The target is bacterial holo-[acyl-carrier-protein] synthase: MIISAGVDLVEVERIQQALEDSRIGRRFRERVFTEKEILYCEKKRRGKYESYAGRFAAKEAVMKALGRGWGSKVRWLDIEVGRARSGKPEIVLHDKTAQLAEQLGIRRWALSITHTKEHGLAYVIAEGGKF

The starting design is a 75-residue minibinder: MRKVPVYANAGDKPARASGVLDDNTLYISVPIFDKDGKQVDALYMRIDVSLEDLRKNDIYLYKNGKLIAKVFKHE

Structure prediction before any mutation:
């Protein structure tokens, strides 16, 4: 059963500017993205900022799908874009955010991350209940 | 047909979202507005929720009434 969906559209340039800001860039990177996410994005020869933007959008989309009354309890680092064995991206929740999703009856997340040169887009589908 | 709660952001522009599930197809509409409340952009999605791989679904981004991209370069 589909409980909710979240969608986020973000400009790649916004994410690039935040990451490259001499004052806040390192802090932005480390407070928003997990070590695994940073490692994945920084290894790319092309499309690094698109990959960061997609992950930012995915986290925002999850926060939206969860934030029906709970938005302040969701931390950026609790939402990780991992990779399935097939290589496709997947949502991994940690700590209190994982507990919140469980309390809401969410058993599974479907995730899609797409982009153009200008935009990162992610959508998530929160699934739960009985079949 | 069933309404699905959908929540959306589009950067700093106001956005509203709606979703309708018809059979196994989730239709998502995200009109995007300027600060004066005029619709300036839109995002439409047609998602086959029976698929294991969501990277094959339709996504349409409109700016000022013109189709700018199908957003389909996926990761």

The site lies mainly on the target's β-strands. Binder P5, Y7, N9 and G11 pair through their backbone with target A5, V7 and L9, while hydrophobic binder side chains cover target I2, V7, L121, Y123 and I125. The binder's tail runs along target I113 to H115. All structures and outcomes described here are computed predictions, plausible but not verified by measurement.

## Mutant 1: V4E, I28L and A69W

Should the binder carry V4E, I28L and A69W, its predicted affinity falls far below that of the starting design, the initial running best. Originally, binder V4 rests against target I2 and S4, I28 meets target V7, and A69 grazes target T116. The mutant cannot be placed reliably, and the effects of the added charge, altered branching and large ring cannot be separated.

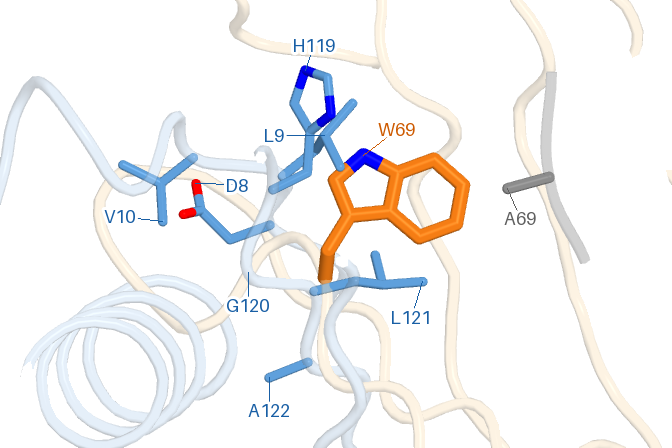
A69W overlaid on the earlier design's pose near target L9, H119 and L121, with the old side chain gray, the new one orange and target residues blue. Throughout, dashed lines are the polar contacts of just the one model drawn; the text follows the consensus of the predictions, so the two can differ.

## Mutant 2: L51M

One would expect the L51M mutant, compared with the running best, to bind far more weakly. Binder loop residue L51 has no persistent target contact, yet methionine leaves the binding arrangement uncertain. Contacts do not explain this; leucine may help shape the loop.

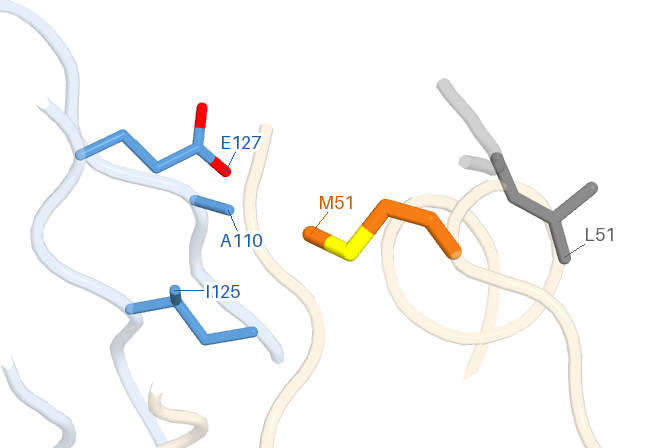
L51M overlaid on the earlier pose, near target A110, I125 and E127.

## Mutant 3: L43A, V71T and K73I

Here L43A, V71T and K73I are examined. Predicted binding is greatly diminished. Beforehand, binder L43 contacts target L121, V71 lies against target T114 and H115, and K73 pairs with the backbone of target H115. No dependable complex emerges afterward. Reduced hydrophobic cover is a possible cause, though no swap is isolated.

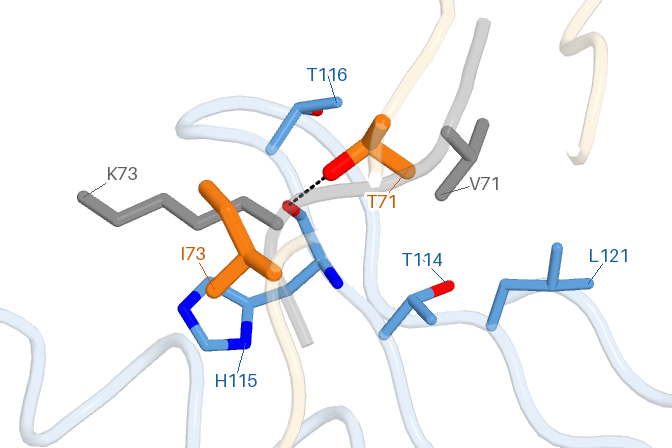
V71T and K73I beside target T114, H115, T116 and L121.

## Mutant 4: A8E

Should the binder carry A8E, its modelled affinity drops sharply. Alanine in the binder's first strand sits against target V7, whereas glutamate only brushes target K64. Binder Y7 gains contact with target S4, but binder Y7 and N9 lose their backbone hydrogen bonds to target V7, and binder V6 leaves target A5. The longer side chain appears to disturb strand pairing.

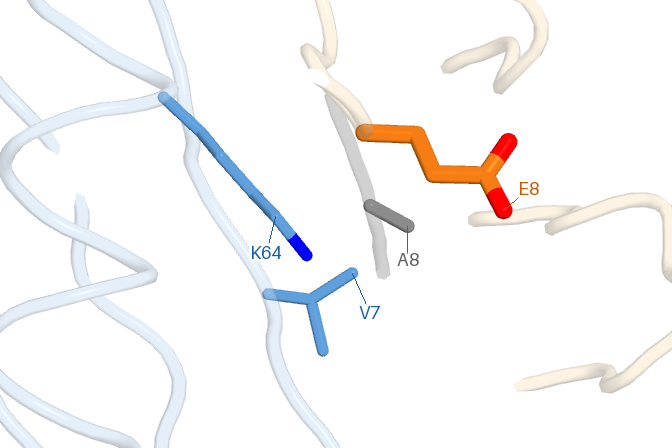
A8E with target V7 and K64.

## Mutant 5: L54F

One would expect the L54F mutant to bind more weakly than the running best. The binder's loop leucine contacts target A110 and Y123, and its backbone hydrogen-bonds to that tyrosine. Phenylalanine keeps the packing and reaches target I125 but loses the bond, while binder I59 gains target T114. The aromatic ring may fit less well despite touching more of the target.

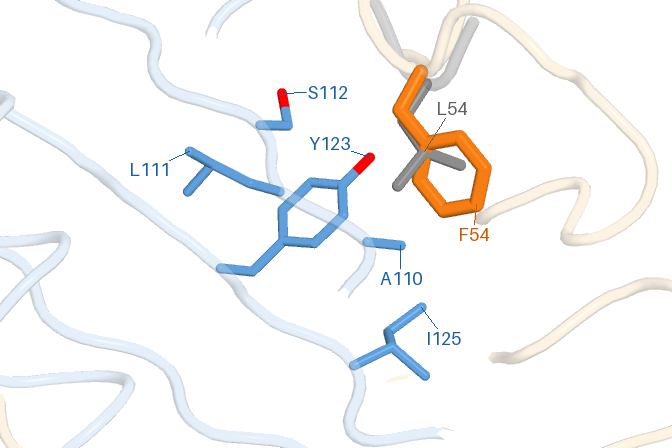
L54F among target A110, Y123 and I125.

## Mutant 6: K63Q

Here K63Q is examined. Computed binding is much diminished by it. Lysine in the binder's fifth strand only skims target H119, and the glutamine mutant has no well-defined placement. So faint a contact does not account for the loss.

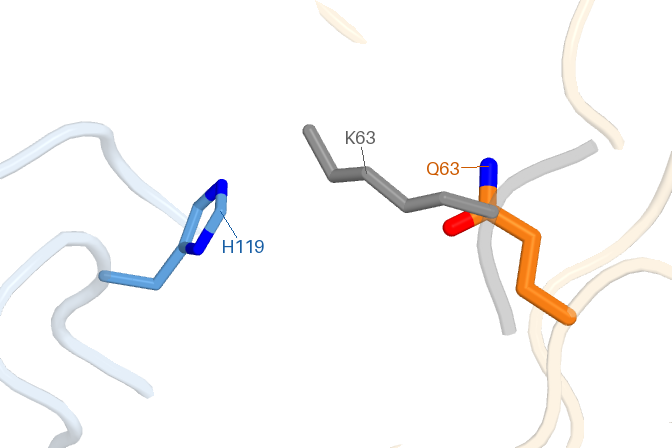
K63Q overlaid on the earlier pose, beside target H119.

## Mutant 7: L43F, L54F and L61M

Should the binder carry L43F, L54F and L61M, its predicted affinity falls steeply. Binder position 43 shifts from target L121 to L9, and position 61 loses target H119. F54 again gains target I125 and gives up its backbone bond, while binder P5 picks up target S4. The loss exceeds that of L54F alone, suggesting that one or both strand leucines fit better than their replacements.

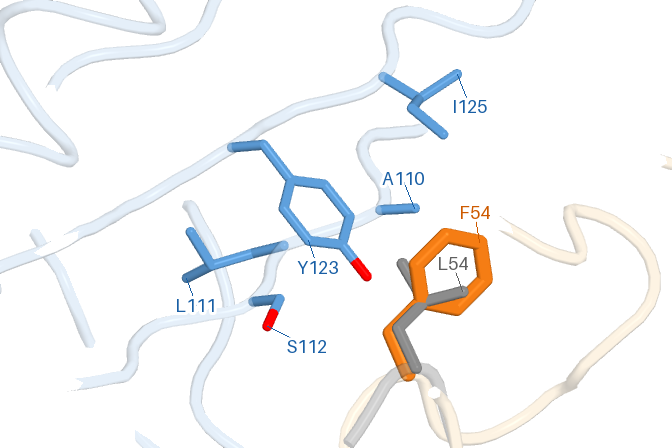
The L54F swap of this mutant, with target A110, Y123 and I125.

## Mutant 8: M45V, K63L and V71R

One would expect the mutant with M45V, K63L and V71R to bind much more weakly than the running best. Binder M45, in strand 4, spans target V7 and Y123; the shorter valine reaches only Y123. Binder R71 loses the contacts with target T114 and H115, L63 still grazes target H119, and I47 gains target I125. Lost packing may contribute, but the swaps cannot be judged separately.

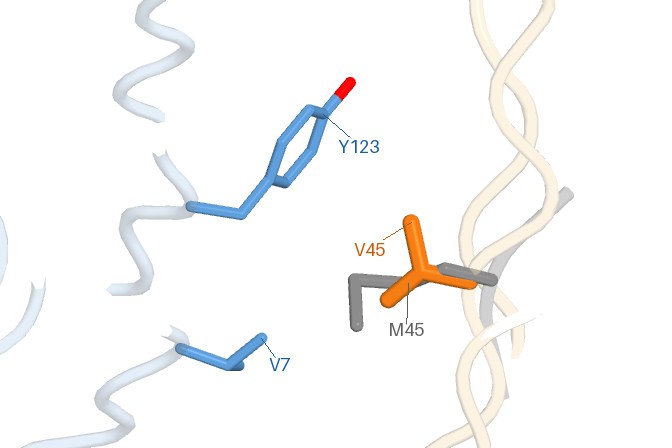
M45V with target V7 and Y123.

## Mutant 9: E75A

Here E75A is examined. Modelled binding is severely diminished by it. The binder's terminal glutamate forms salt bridges with target R55 and R83 and pairs with the backbone of target I113. With alanine, the binder has no reliable position, suggesting that the acidic side chain anchors the tail.

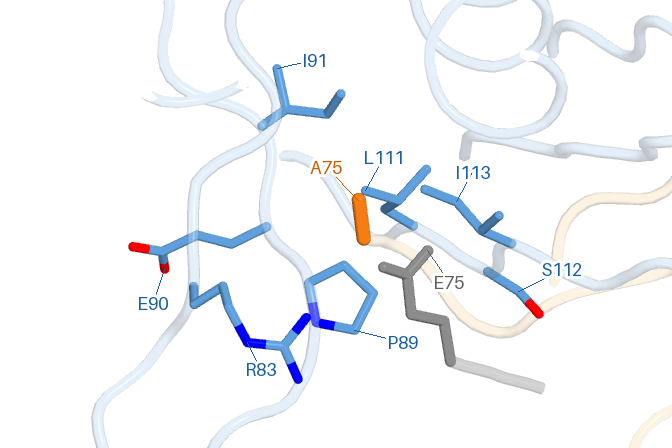
E75A overlaid on the earlier pose, near target R83, P89 and I113.

## Mutant 10: A8M

Should the binder carry A8M, its computed affinity falls greatly. Binder A8 fits against target V7, but methionine yields no trustworthy complex. Since both a charged and a hydrophobic replacement fare badly, size is the likelier constraint.

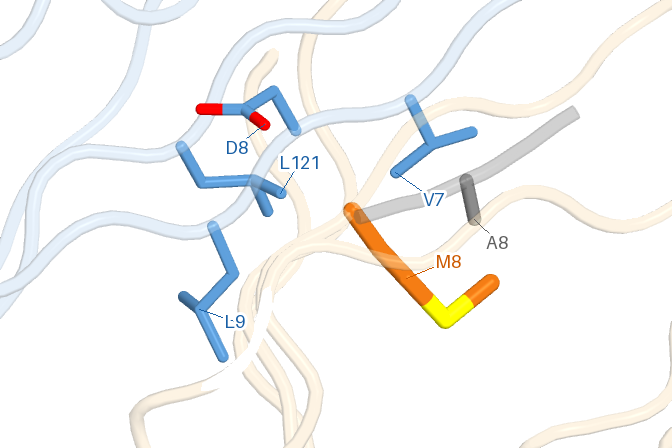
A8M overlaid on the earlier pose, near target V7, D8, L9 and L121.

## Mutant 11: L21M

One would expect the L21M mutant to bind far less tightly than the running best. Leucine in the binder's second strand leans on target I2; the mutant's contacts cannot be assigned with confidence. Both side chains are hydrophobic, so leucine's branched, less flexible shape may matter.

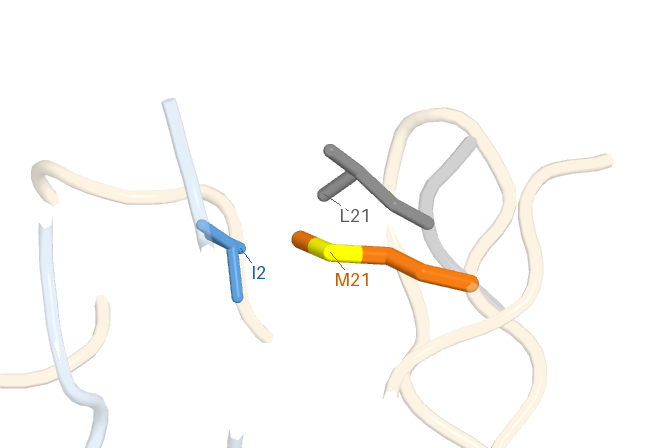
L21M beside target I2.

## Mutant 12: N57M

Here N57M is examined. Predicted binding is strongly diminished by it. Asparagine in the binder's fifth strand hydrogen-bonds to target Y123, and the mutant finds no convincing placement. Methionine probably cannot replace that polar interaction.

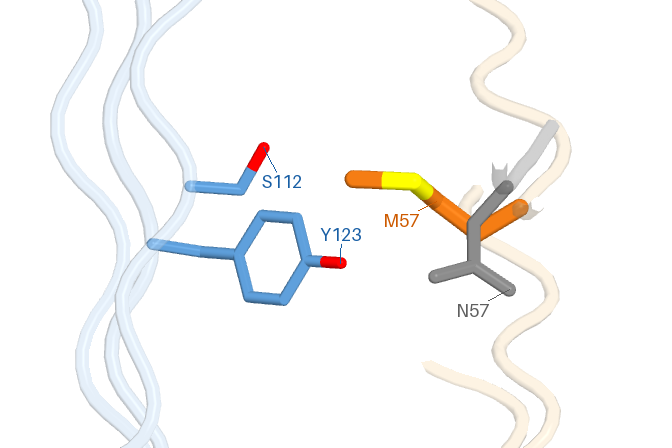
N57M with target S112 and Y123.

## Mutant 13: M45V, K73L and E75R

Should the binder carry M45V, K73L and E75R, its modelled affinity falls sharply. The original residues engage target V7 and Y123, target H115, and target R55, R83 and I113, respectively. The new arrangement is unresolved. Repulsion between binder R75 and the target arginines is plausible, although removing the glutamate is already costly by itself.

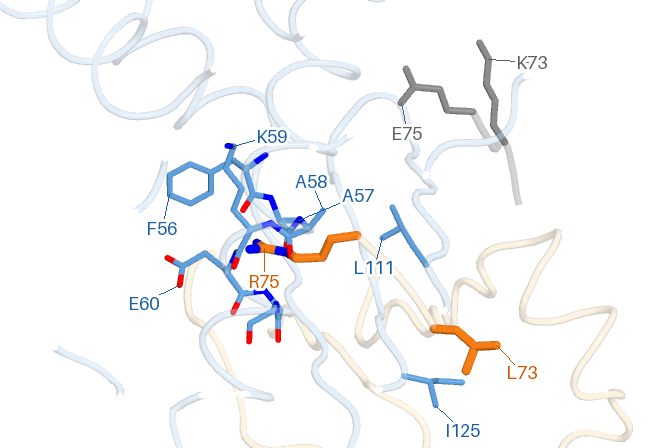
E75R and K73L overlaid on the earlier pose, with target residues including K59, E60 and L111.

## Mutant 14: E75W

One would expect the E75W mutant, compared with the running best, to bind much more weakly. Tryptophan cannot form glutamate's salt bridges to target R55 and R83, and the binder's placement becomes uncertain. Small and large neutral replacements both suffer, which points to the missing negative charge.

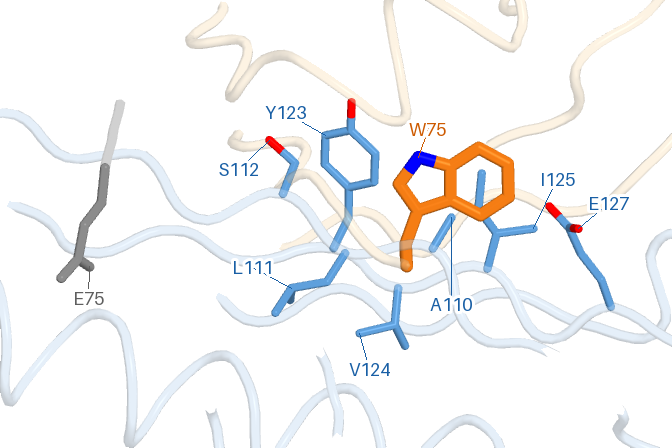
E75W overlaid on the earlier pose, near target A110, Y123 and I125.

## Mutant 15: D23G

Here D23G is examined. Predicted binding is enhanced by it, and this mutant becomes the running best. Neither residue at this binder loop position steadily contacts the target, so the benefit is presumably indirect, perhaps because glycine eases a turn. Binder I59 gains target T114, and binder L54 loses its backbone bond to target Y123. The same shifts accompany L54F, so they alone explain neither outcome.

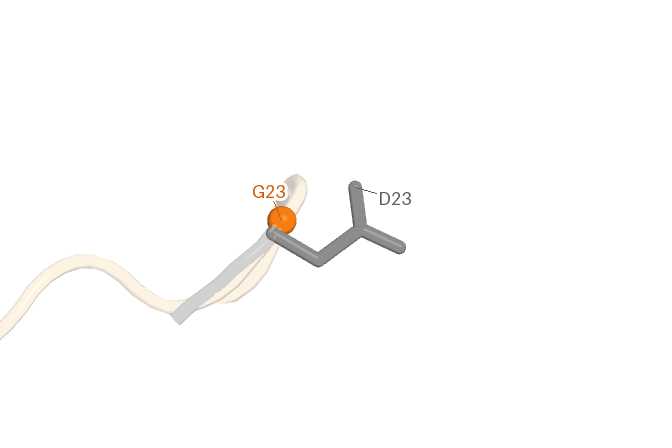
D23G, with no target residue close enough to be drawn.

## Mutant 16: D41M, E52P and V71E

Should the binder carry D41M, E52P and V71E alongside D23G, its predicted affinity rises. All are carried forward in the running best. In strand 4, binder M41 lightly touches target L9 and H119, where aspartate has no lasting contact. Binder P52 trades a backbone bond to target K88 for glancing contact with target A110 and L111. Binder V71 has no steady contact in the D23G design, and E71 just reaches target T116.

Elsewhere, binder D53 forms a salt bridge with target K88, V49 gains target I125, and L54 regains its bond to target Y123. Binder V4 and I59 lose target S4 and T114, respectively. Proline may stiffen its loop in a useful shape, but no single swap can be credited.

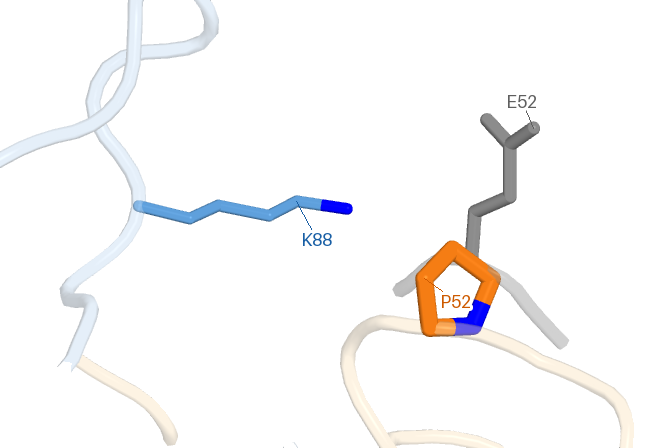
E52P beside target K88.

## Mutant 17: A8M, D12G and L54Y

One would expect the mutant with A8M, D12G and L54Y to bind far more weakly than the running best. Binder M8 presses on target V7 and L9, where alanine only skims target V7 and K64. Binder Y54 hydrogen-bonds to target E127 and keeps its backbone bond, but no longer packs against target L111 and Y123. Binder position 12 remains without steady contact.

Although binder V4 and Y7 gain target S4, binder V6 loses target A5, and N9 loses hydrogen bonds to target V7 and D8. This resembles A8E, suggesting, without isolating it, that bulk at position 8 again disrupts pairing.

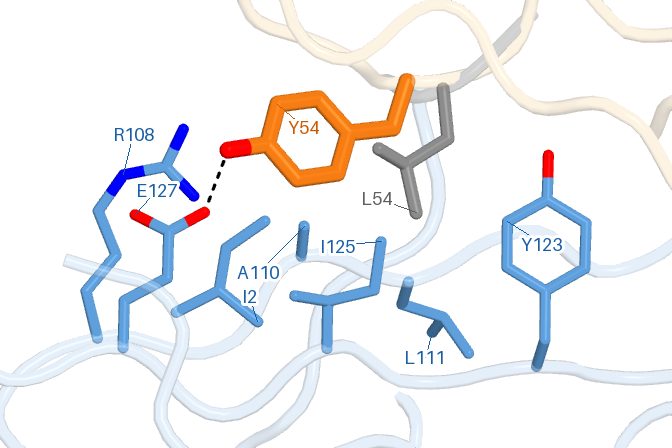
L54Y among target A110, L111, Y123, I125 and E127.

## The resulting design

The best design carries D23G, D41M, E52P and V71E: MRKVPVYANAGDKPARASGVLDGNTLYISVPIFDKDGKQVMALYMRIDVSLPDLRKNDIYLYKNGKLIAKEFKHE

Its interface is modelled with confidence, and it is predicted to bind far better than the starting design.

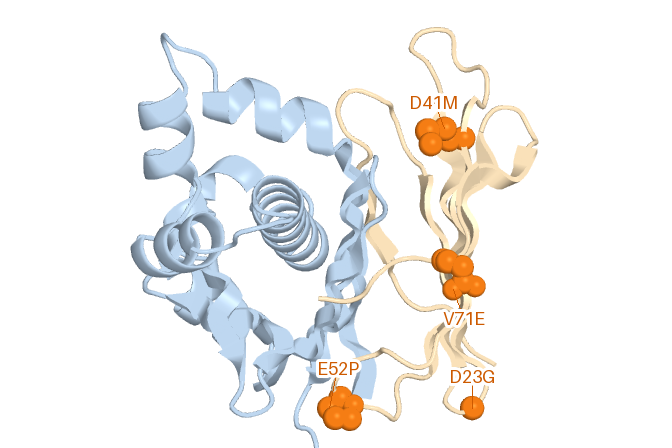
The whole final complex, with the target pale blue, the binder pale orange and the side chains changed from the start as orange spheres.

## What the target wants from a binder

The predictions favor a binder whose residues 5 to 11 pair with the backbone of target A5, V7 and L9, with a small alanine at binder position 8. Beside that strand, binder L21, L26, I28, L43, M45, I47, V49, L54, I59 and L61 supply aliphatic side chains to the surface around target I2, V7, L121, Y123 and I125. Binder N57 gives target Y123 a polar partner.

In the tail, binder F72 to H74 lie along target T114 to T116, and an acidic residue is favored at position 75, facing target R55. The gains come from the margins: glycine at binder position 23, and M41, P52 and E71 as a group, accompanied by a salt bridge from binder D53 to target K88.

The predictions argue against enlarging binder position 8, placing an aromatic ring at 54, removing the charge at 75, or substituting methionine at 21 or 57. Binder L51 and K63 are also best retained, despite having little direct contact with the target.